# Shaping a nanobody against a ChrR-like cupin

The starting design is a nanobody that rests all three of its binding loops, CDR1, CDR2 and CDR3, against a ChrR-like cupin domain-containing protein from Actinomycetes. All structures and binding outcomes here are computed, not measured.

Target sequence: MKEEREFFPTGDIAWEVVEGIEQRVLSIDNADGTLTRLARWPAGTTSGVDVIQHDYVEEVYLFEGELTDLTLEQTFHPGDYACRPPGMPHGPYTTVNGCLMLEIRYSAR

Starting nanobody: QLQLVESGGGLVQAGGSMRLSCAASRNIRYFLVGWHRQAPGKQRELVAKIASGSADYADSVKGRFTISRDNTKNTVYLQMNSLKVEDTAVYYCAADPGMNRGPYWGQGTQVTVSS

Folding the sequences together gives this model.
Amino acid sequence: MKEEREFFPTGDIAWEVVEGIEQRVLSIDNADGTLTRLARWPAGTTSGVDVIQHDYVEEVYLFEGELTDLTLEQTFHPGDYACRPPGMPHGPYTTVNGCLMLEIRYSAR
Amino acid sequence: QLQLVESGGGLVQAGGSMRLSCAASRNIRYFLVGWHRQAPGKQRELVAKIASGSADYADSVKGRFTISRDNTKNTVYLQMNSLKVEDTAVYYCAADPGMNRGPYWGQGTQVTVSS
């Protein structure tokens, strides 16, 4: 179970670089890896060349910048949201100017 | 770029045990990690996956295999007990960062179980 934590400034958490993308983990359940994090892509970032699938449920909300899905040939903007059940093919992605998003992941029941 | 290197494979008698290791070249603390295998003529299948402490297993290996991770060493393990001939496969380590990126894969290690 995630630890109890009321409103706090997320800027108190340092950005951690993970494979060229920055993250701030806001909450995590260390038992099952359920987490909520901010992800910040620098300008010019790409997720790679392959279509992506995960073994978990992923929810993403885009706050700033833009994100382009190279399979769909569509660009997403702030306010856009995705819910991806396990095995859903998506991406790959790129961003020209960078983007900031909230990501939630958890196991399917 | 993240690199995953599997080791520990080889030949083992049925009923025996073997431990696989997967060393990551960078921090994988928040990655969801797992082992997959591919037997000759078959599709790659999930064997086990682990988040921080919770693990899930394929039905065919439950009770015999244990996945674990040591984040201080950036290493993932698969302990395989009571091995059967049908466990013969190339075993692949996978590490999934999320953040709209797909899993990274190792090159695989051969496990051969002889009767």

In CDR1, Tyr30 lies on target Val25 and Ile28, while Arg26 forms a salt bridge with target Glu19. CDR2 pairs backbone to backbone with the target loop at Asn30 and Ala31. In CDR3, Met99 sits among the target's strand residues Val18, Ile21, Arg37 and Ala39, Asn100 reaches target Trp41, and Arg101 lies along target Glu19, Ile21 and Ser47.

## Y30Q + N100F

What happens if an aromatic ring leaves CDR1 and another appears in CDR3? Y30Q + N100F ranks worse than the start. Tyr30 covered target Val25 and Ile28, and Asn100 hydrogen-bonded to target Arg84. Glutamine is less hydrophobic, and a phenylalanine side chain cannot make that bond, but with no reliable pose either explanation is conjecture.

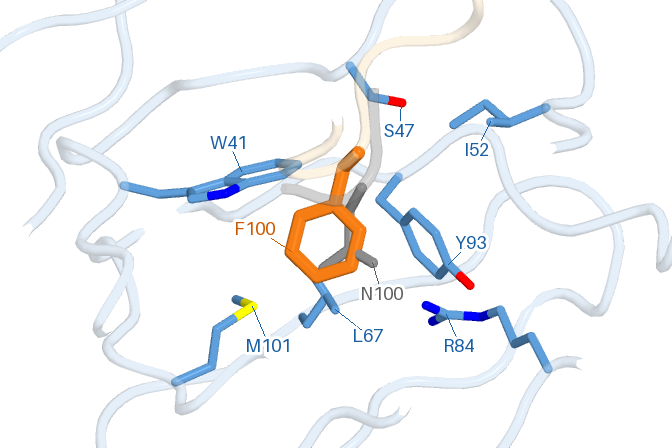
N100F near target Trp41, Arg84 and Tyr93, with the old side chain gray, the new one orange and target residues blue. Each close-up shows one of several predicted models, with close polar atoms joined by dashes; the text goes by what most predictions agree on, which may be fewer bonds.

## S52I + R101F

How does the interface take two more hydrophobic side chains? With S52I + R101F, the ranking is about the same, so the starting design stays. Ile52 adds contact with target Ile28. Phe101 reaches target Trp41 but gives up arginine's hydrogen bond to the backbone of target Glu19. The gains and losses may cancel.

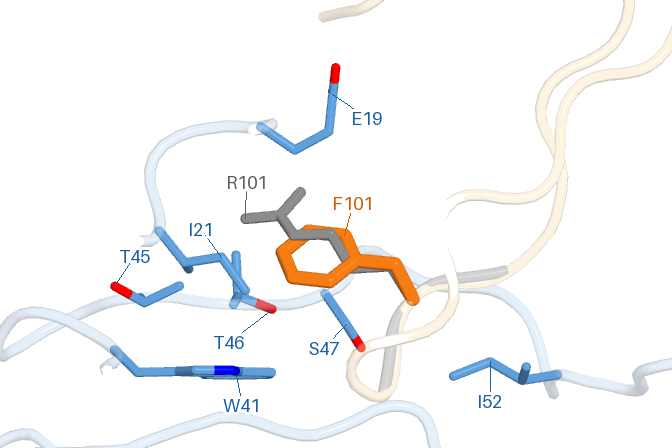
R101F beside target Glu19, Ile21, Trp41 and Ser47.

## S52G + N100G

What if two side chains are removed altogether? S52G + N100G makes the modelled interaction stronger and becomes the current lead. Gly52 only grazes target Asn30, Gly100 gives up asparagine's contacts with target Arg84 and Tyr93, and binder Arg101 gains a hydrogen bond to the backbone of target Ser47. Glycine's small size and flexibility may let the loops settle, though neither mutation can be credited alone.

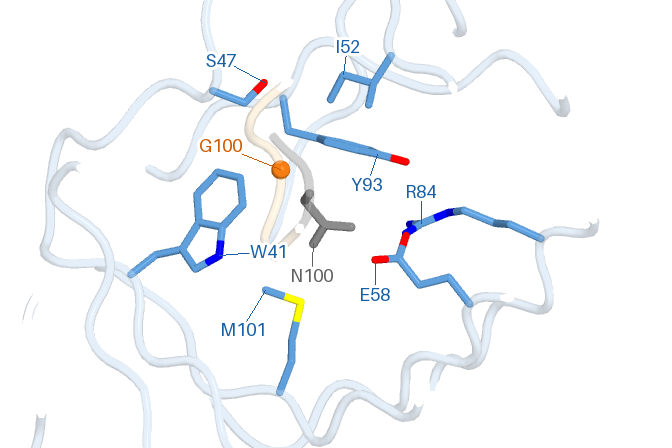
N100G near target Trp41, Ser47, Arg84 and Tyr93.

## M99Y + R101H

Can rings replace two flexible CDR3 side chains? M99Y + R101H ranks far worse than the current lead. Met99 fitted among target Val18, Ile21, Gln23, Arg37 and Ala39, while Arg101 bonded to the target backbone at Glu19, Thr46 and Ser47. Rigid rings may fit these spaces poorly, but the new placement is too uncertain to tell.

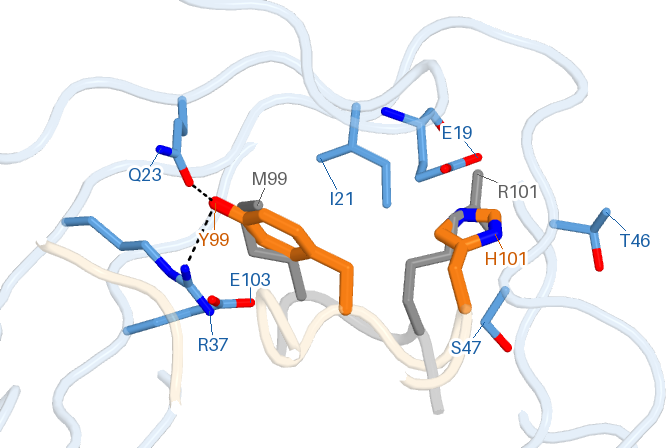
M99Y + R101H with target Glu19, Ile21, Arg37 and Ser47.

## Y30P + P103N + Y104F

What follows from moving a proline between loops and removing a hydroxyl? Under Y30P + P103N + Y104F, the modelled interaction gets much weaker, and no dependable pose emerges. Proline probably cannot cover target Val25 and Ile28 as Tyr30 does, and Phe104 lacks the hydroxyl available for bonding to target Glu19. Binder Pro103 hardly met the target, though it may shape its loop.

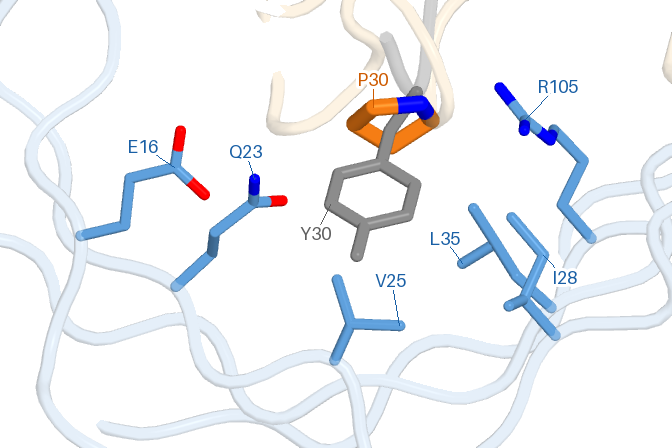
Y30P near target Val25, Ile28 and Arg105.

## P97L + M99L

How do two leucines fare in CDR3? P97L + M99L ranks better and is carried forward. Leu97 keeps proline's backbone hydrogen bond to target Arg37, adds one to target Arg105, and leans on target Val18 and Glu19. Leu99 occupies much the same site as methionine. Fuller hydrophobic coverage plausibly helps, although the two contributions cannot be separated.

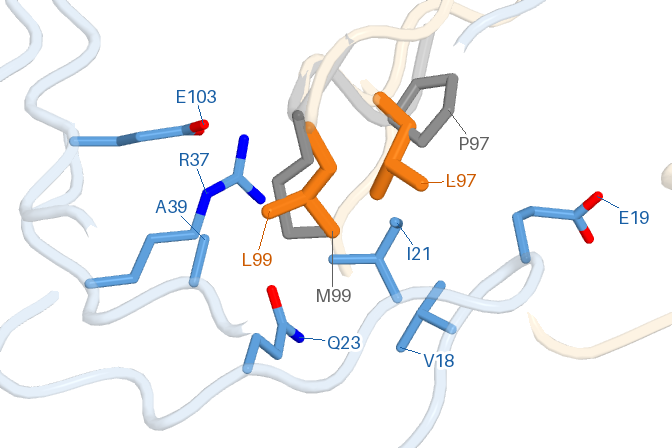
P97L + M99L with target Val18, Glu19, Ile21 and Arg37.

## L32I + R101L + P103D

Suppose CDR3 loses a positive charge and gains a negative one, while a CDR1 leucine becomes its isomer? L32I + R101L + P103D strengthens the modelled interaction and becomes the current lead. Leu101 trades arginine's hydrogen bonds for packing against target Val18, Glu19 and Ile21, which may suit that partly hydrophobic edge. Ile32 retains target Tyr56 and Arg105, and Asp103 finds no lasting partner. Binder Arg26 also moves its salt bridge from target Glu19 to Glu16, so the gain has several possible sources.

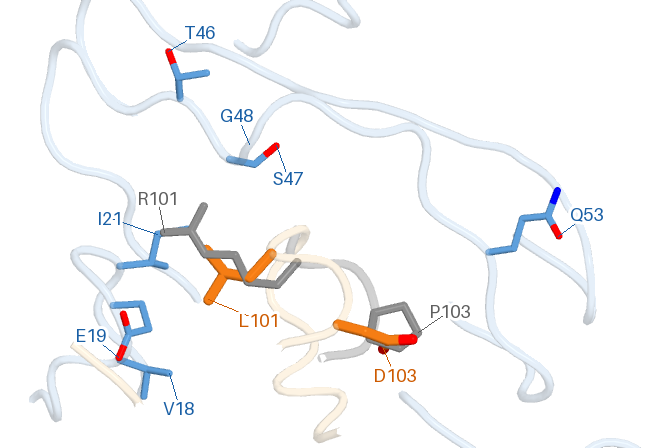
R101L + P103D with target Val18, Glu19, Ile21 and Gln53.

## R26K + G98S

Do a like-for-like charge swap and one small new side chain matter? R26K + G98S ranks far worse. Lys26 pairs with target Glu19, giving up arginine's hold on target Glu16 and Val17. Ser98 gains contacts with target Tyr56 and Arg105, but binder Leu99 and Leu101 both lose packing. Those local gains may come at the expense of the whole loop's fit.

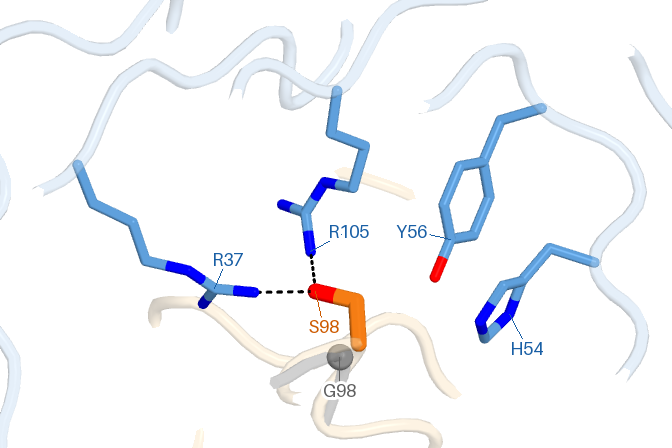
G98S near target Arg37, Tyr56 and Arg105.

## Y30L + L99Q

What about a smaller residue in CDR1 and a polar one in CDR3? The modelled interaction becomes much weaker with Y30L + L99Q. Leu30 keeps target Val25 but misses Ile28 and Leu35. Gln99 keeps target Ile21 and Arg37 but loses Val18, Gln23 and Ala39. Both hydrophobic patches are less well covered, a likely cause of the drop.

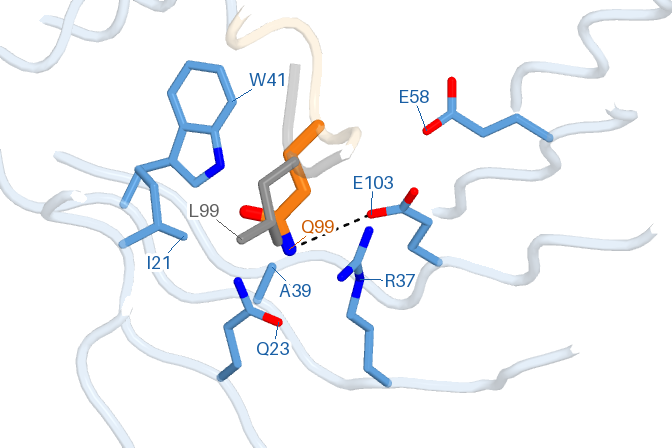
L99Q among target Ile21, Gln23, Arg37 and Ala39.

## R29L + S54R

Does moving an arginine from CDR1 to CDR2 change anything? R29L + S54R ranks about level with the current lead and is not kept. Arg29 only brushed the target, and Leu29 makes no consistent contact. Arg54 repeats serine's contact with target Asp32 and its backbone bond to target Ala31, which may explain the tolerance.

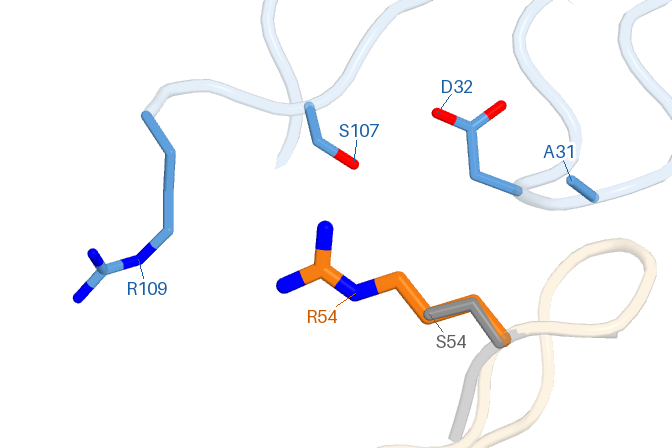
S54R beside target Ala31 and Asp32.

## R29K + G52L + L99G

Can bulk shift from CDR3 to CDR2, alongside a conservative CDR1 swap? R29K + G52L + L99G ranks far worse. Leu52 gains target Ile28 and Asn30, and Lys29 has no steady partner. Gly99 makes a backbone bond to target Glu58 but loses all of leucine's packing. That emptied site is the likeliest culprit, though it is not tested alone.

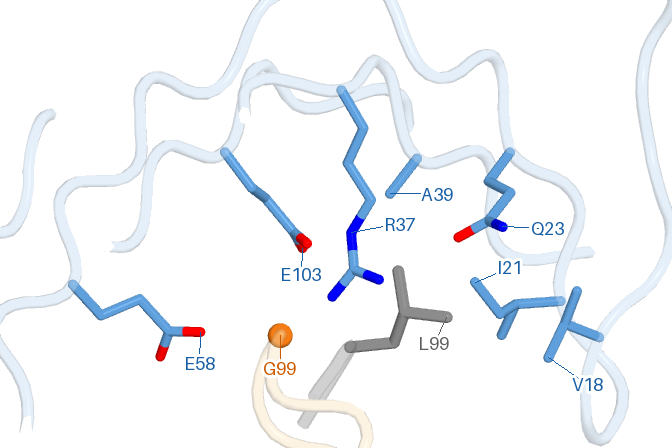
L99G with target Val18, Ile21, Arg37 and Glu58.

## A51T + D96W

Is there room for larger residues at binder positions 51 and 96? A51T + D96W leaves the modelled interaction far weaker. Ala51 skimmed the target loop around Asp32, while Asp96 touched and hydrogen-bonded to target Tyr56. Crowding or loss of that bond could be responsible, but the design cannot be placed with confidence.

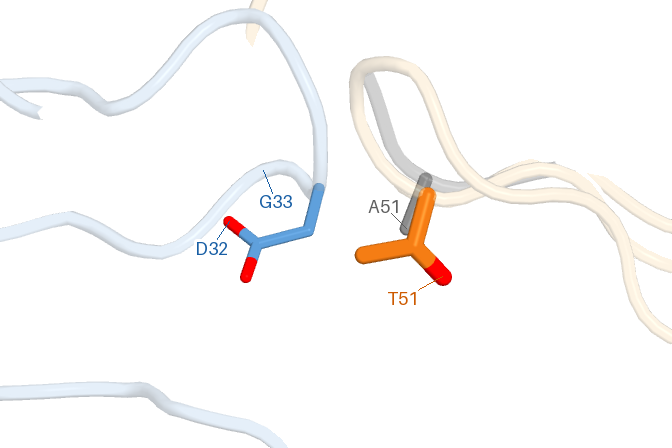
A51T overlaid on the earlier design's pose, near target Asp32 and Gly33.

## R29G + L97G

What do glycines do at binder positions 29 and 97? R29G + L97G ranks worse. Arg29 had little contact to lose. Gly97 preserves the backbone bond to target Arg37, but neither it nor binder Leu101 now rests on target Val18. This suggests that covering the valine matters, although extra loop flexibility could also contribute.

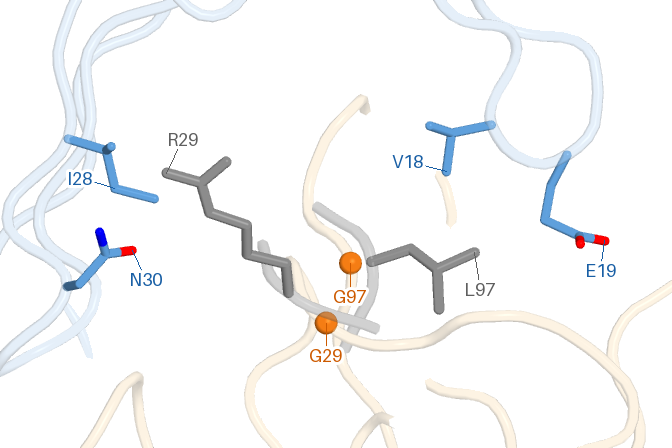
R29G + L97G with target Val18, Glu19, Ile28 and Asn30.

## Y30I + G98T

How do side chains that branch close to the backbone fare? Y30I + G98T greatly weakens the modelled interaction and yields no trustworthy pose. Isoleucine may not span target Val25, Ile28 and Leu35 as Tyr30 does. Threonine adds bulk where Gly98 passed close to target Arg37 and Tyr56, possibly disturbing the loop, as suspected earlier for serine.

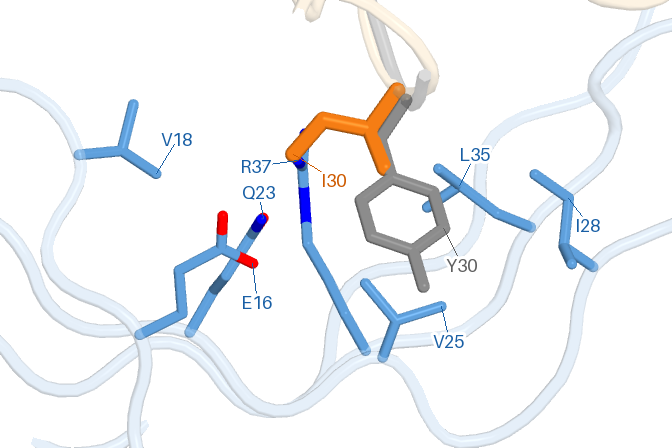
Y30I overlaid on the earlier design's pose, near target Val25, Ile28 and Leu35.

## L101F + Y104T

What if CDR3 carries its ring at position 101 instead of 104? L101F + Y104T ranks worse. Phe101 keeps target Ile21 but leaves Val18 and Glu19 for Trp41 and Ser47. Thr104 scarcely reaches target Glu19, where tyrosine rested, and binder Leu99 loses target Val18 and Ile21. The loop appears to loosen its hold on this edge.

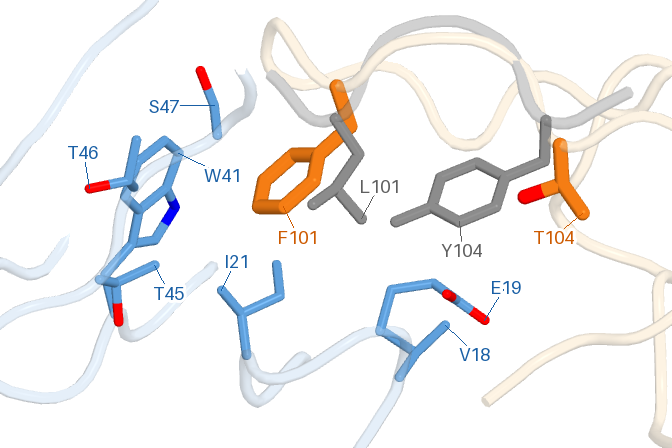
L101F + Y104T with target Val18, Glu19, Ile21 and Trp41.

## Y30W + Y104N

And a larger ring in CDR1, paired with a small amide in CDR3? With Y30W + Y104N, the modelled interaction gets weaker. Trp30 keeps target Val25 and Ile28 and adds a hydrogen bond to target Glu16, but loses target Leu35. Asn104 hardly meets target Glu19. The new bond apparently does not repay the lost packing.

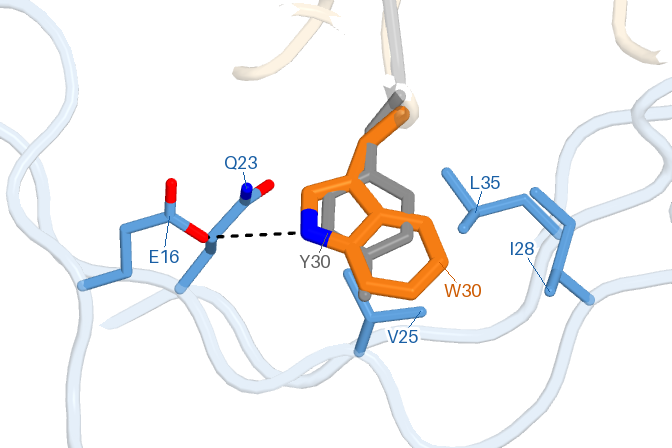
Y30W near target Glu16, Val25, Ile28 and Leu35.

## D96P + L99I

How does CDR3 respond to a proline and a leucine isomer? D96P + L99I ranks far worse, and its placement is unresolved. Proline restricts the backbone and lacks the carboxylate that bonded to target Tyr56. Isoleucine may fit differently between target Ile21 and Arg37. Without reliable new contacts, neither mutation can be singled out.

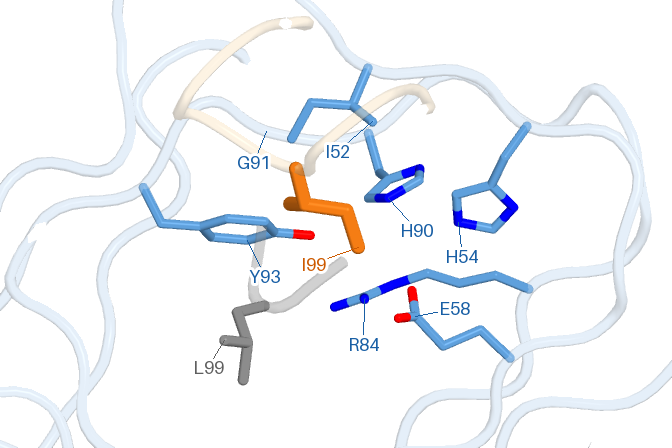
L99I overlaid on the earlier design's pose, with target Ile52, His54, Glu58 and Arg84.

## L97P + L99M + L101M

What happens when two starting residues return, joined by another methionine? L97P + L99M + L101M weakens the modelled interaction. Pro97 loses target Val18, and Met101 turns from target Val18 and Glu19 toward Trp41 and Ser47. Met99 keeps most of leucine's packing and adds backbone bonds, so the cost more plausibly lies with its neighbors, or with binder Arg26 releasing target Glu16.

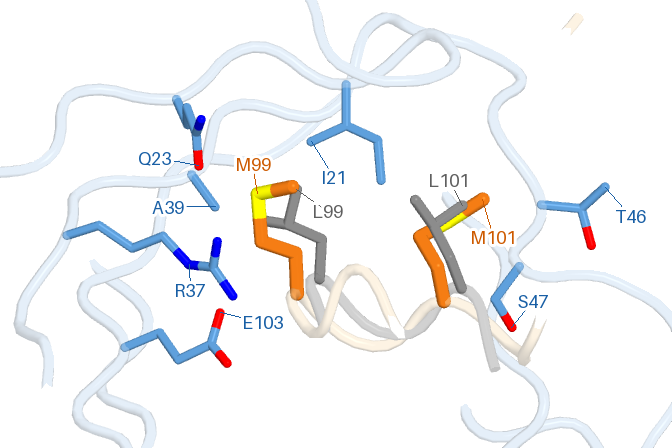
L99M + L101M with target Ile21, Arg37, Ser47 and Glu103.

## G52A + G100L

Can the two introduced glycines take hydrophobic side chains? G52A + G100L ranks far worse. Ala52 presses on the target loop from Asn30 to Asp32, while binder Gly53 loses its backbone bond to target Asn30. Leu100 reaches the target's Trp41, Tyr93 and Met101 but forfeits glycine's backbone bond to target Ser47. The added packing seems to compromise backbone fit.

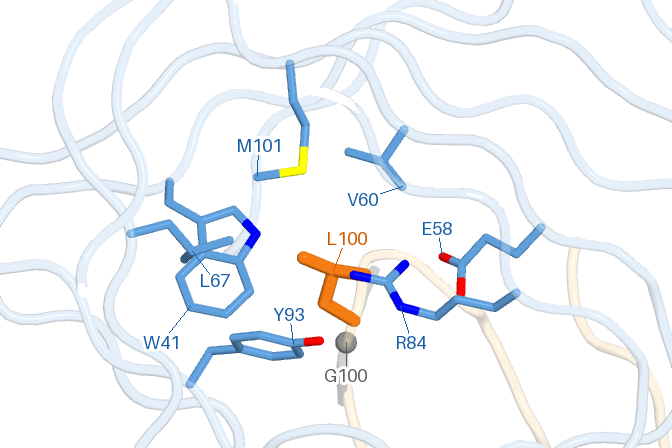
G100L among target Trp41, Tyr93 and Met101.

## The resulting design

The best design comes from the L32I + R101L + P103D step and ranks far better than the start, with a confidently predicted interface. In full, it carries L32I + S52G + P97L + M99L + N100G + R101L + P103D.

Final nanobody: QLQLVESGGGLVQAGGSMRLSCAASRNIRYFIVGWHRQAPGKQRELVAKIAGGSADYADSVKGRFTISRDNTKNTVYLQMNSLKVEDTAVYYCAADLGLGLGDYWGQGTQVTVSS

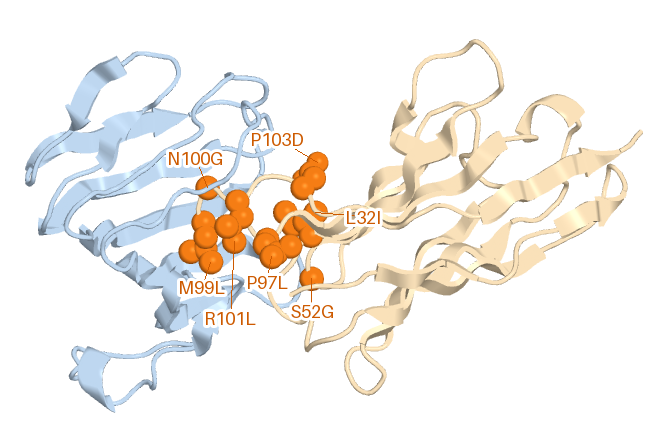
The whole final complex, with the target pale blue, the binder pale orange and side chains that differ from the start as orange spheres.

## What this target wants from a binder

The predictions favor leucines at binder positions 97, 99 and 101, together covering the target strands around Val18 and Ile21, and tyrosine at position 30 across target Val25, Ile28 and Leu35. Around these patches, they favor binder Arg26 paired with target Glu16, binder Asp96 bonded to target Tyr56, and binder Tyr104 against target Glu19.

CDR2 attaches largely through its backbone to target Asn30 and Ala31. The best design has glycine at binder position 52, though isoleucine is tolerated in one pairing, and positions 29 and 54 appear permissive.

The predictions argue against adding side chains at binder positions 98 and 100, stripping them from 97 or 99, making 99 polar or aromatic, or replacing binder Tyr30 or Asp96. Because every design combines mutations, each preference is an inference. Together they favor hydrophobic coverage that leaves the loops' backbone fit intact.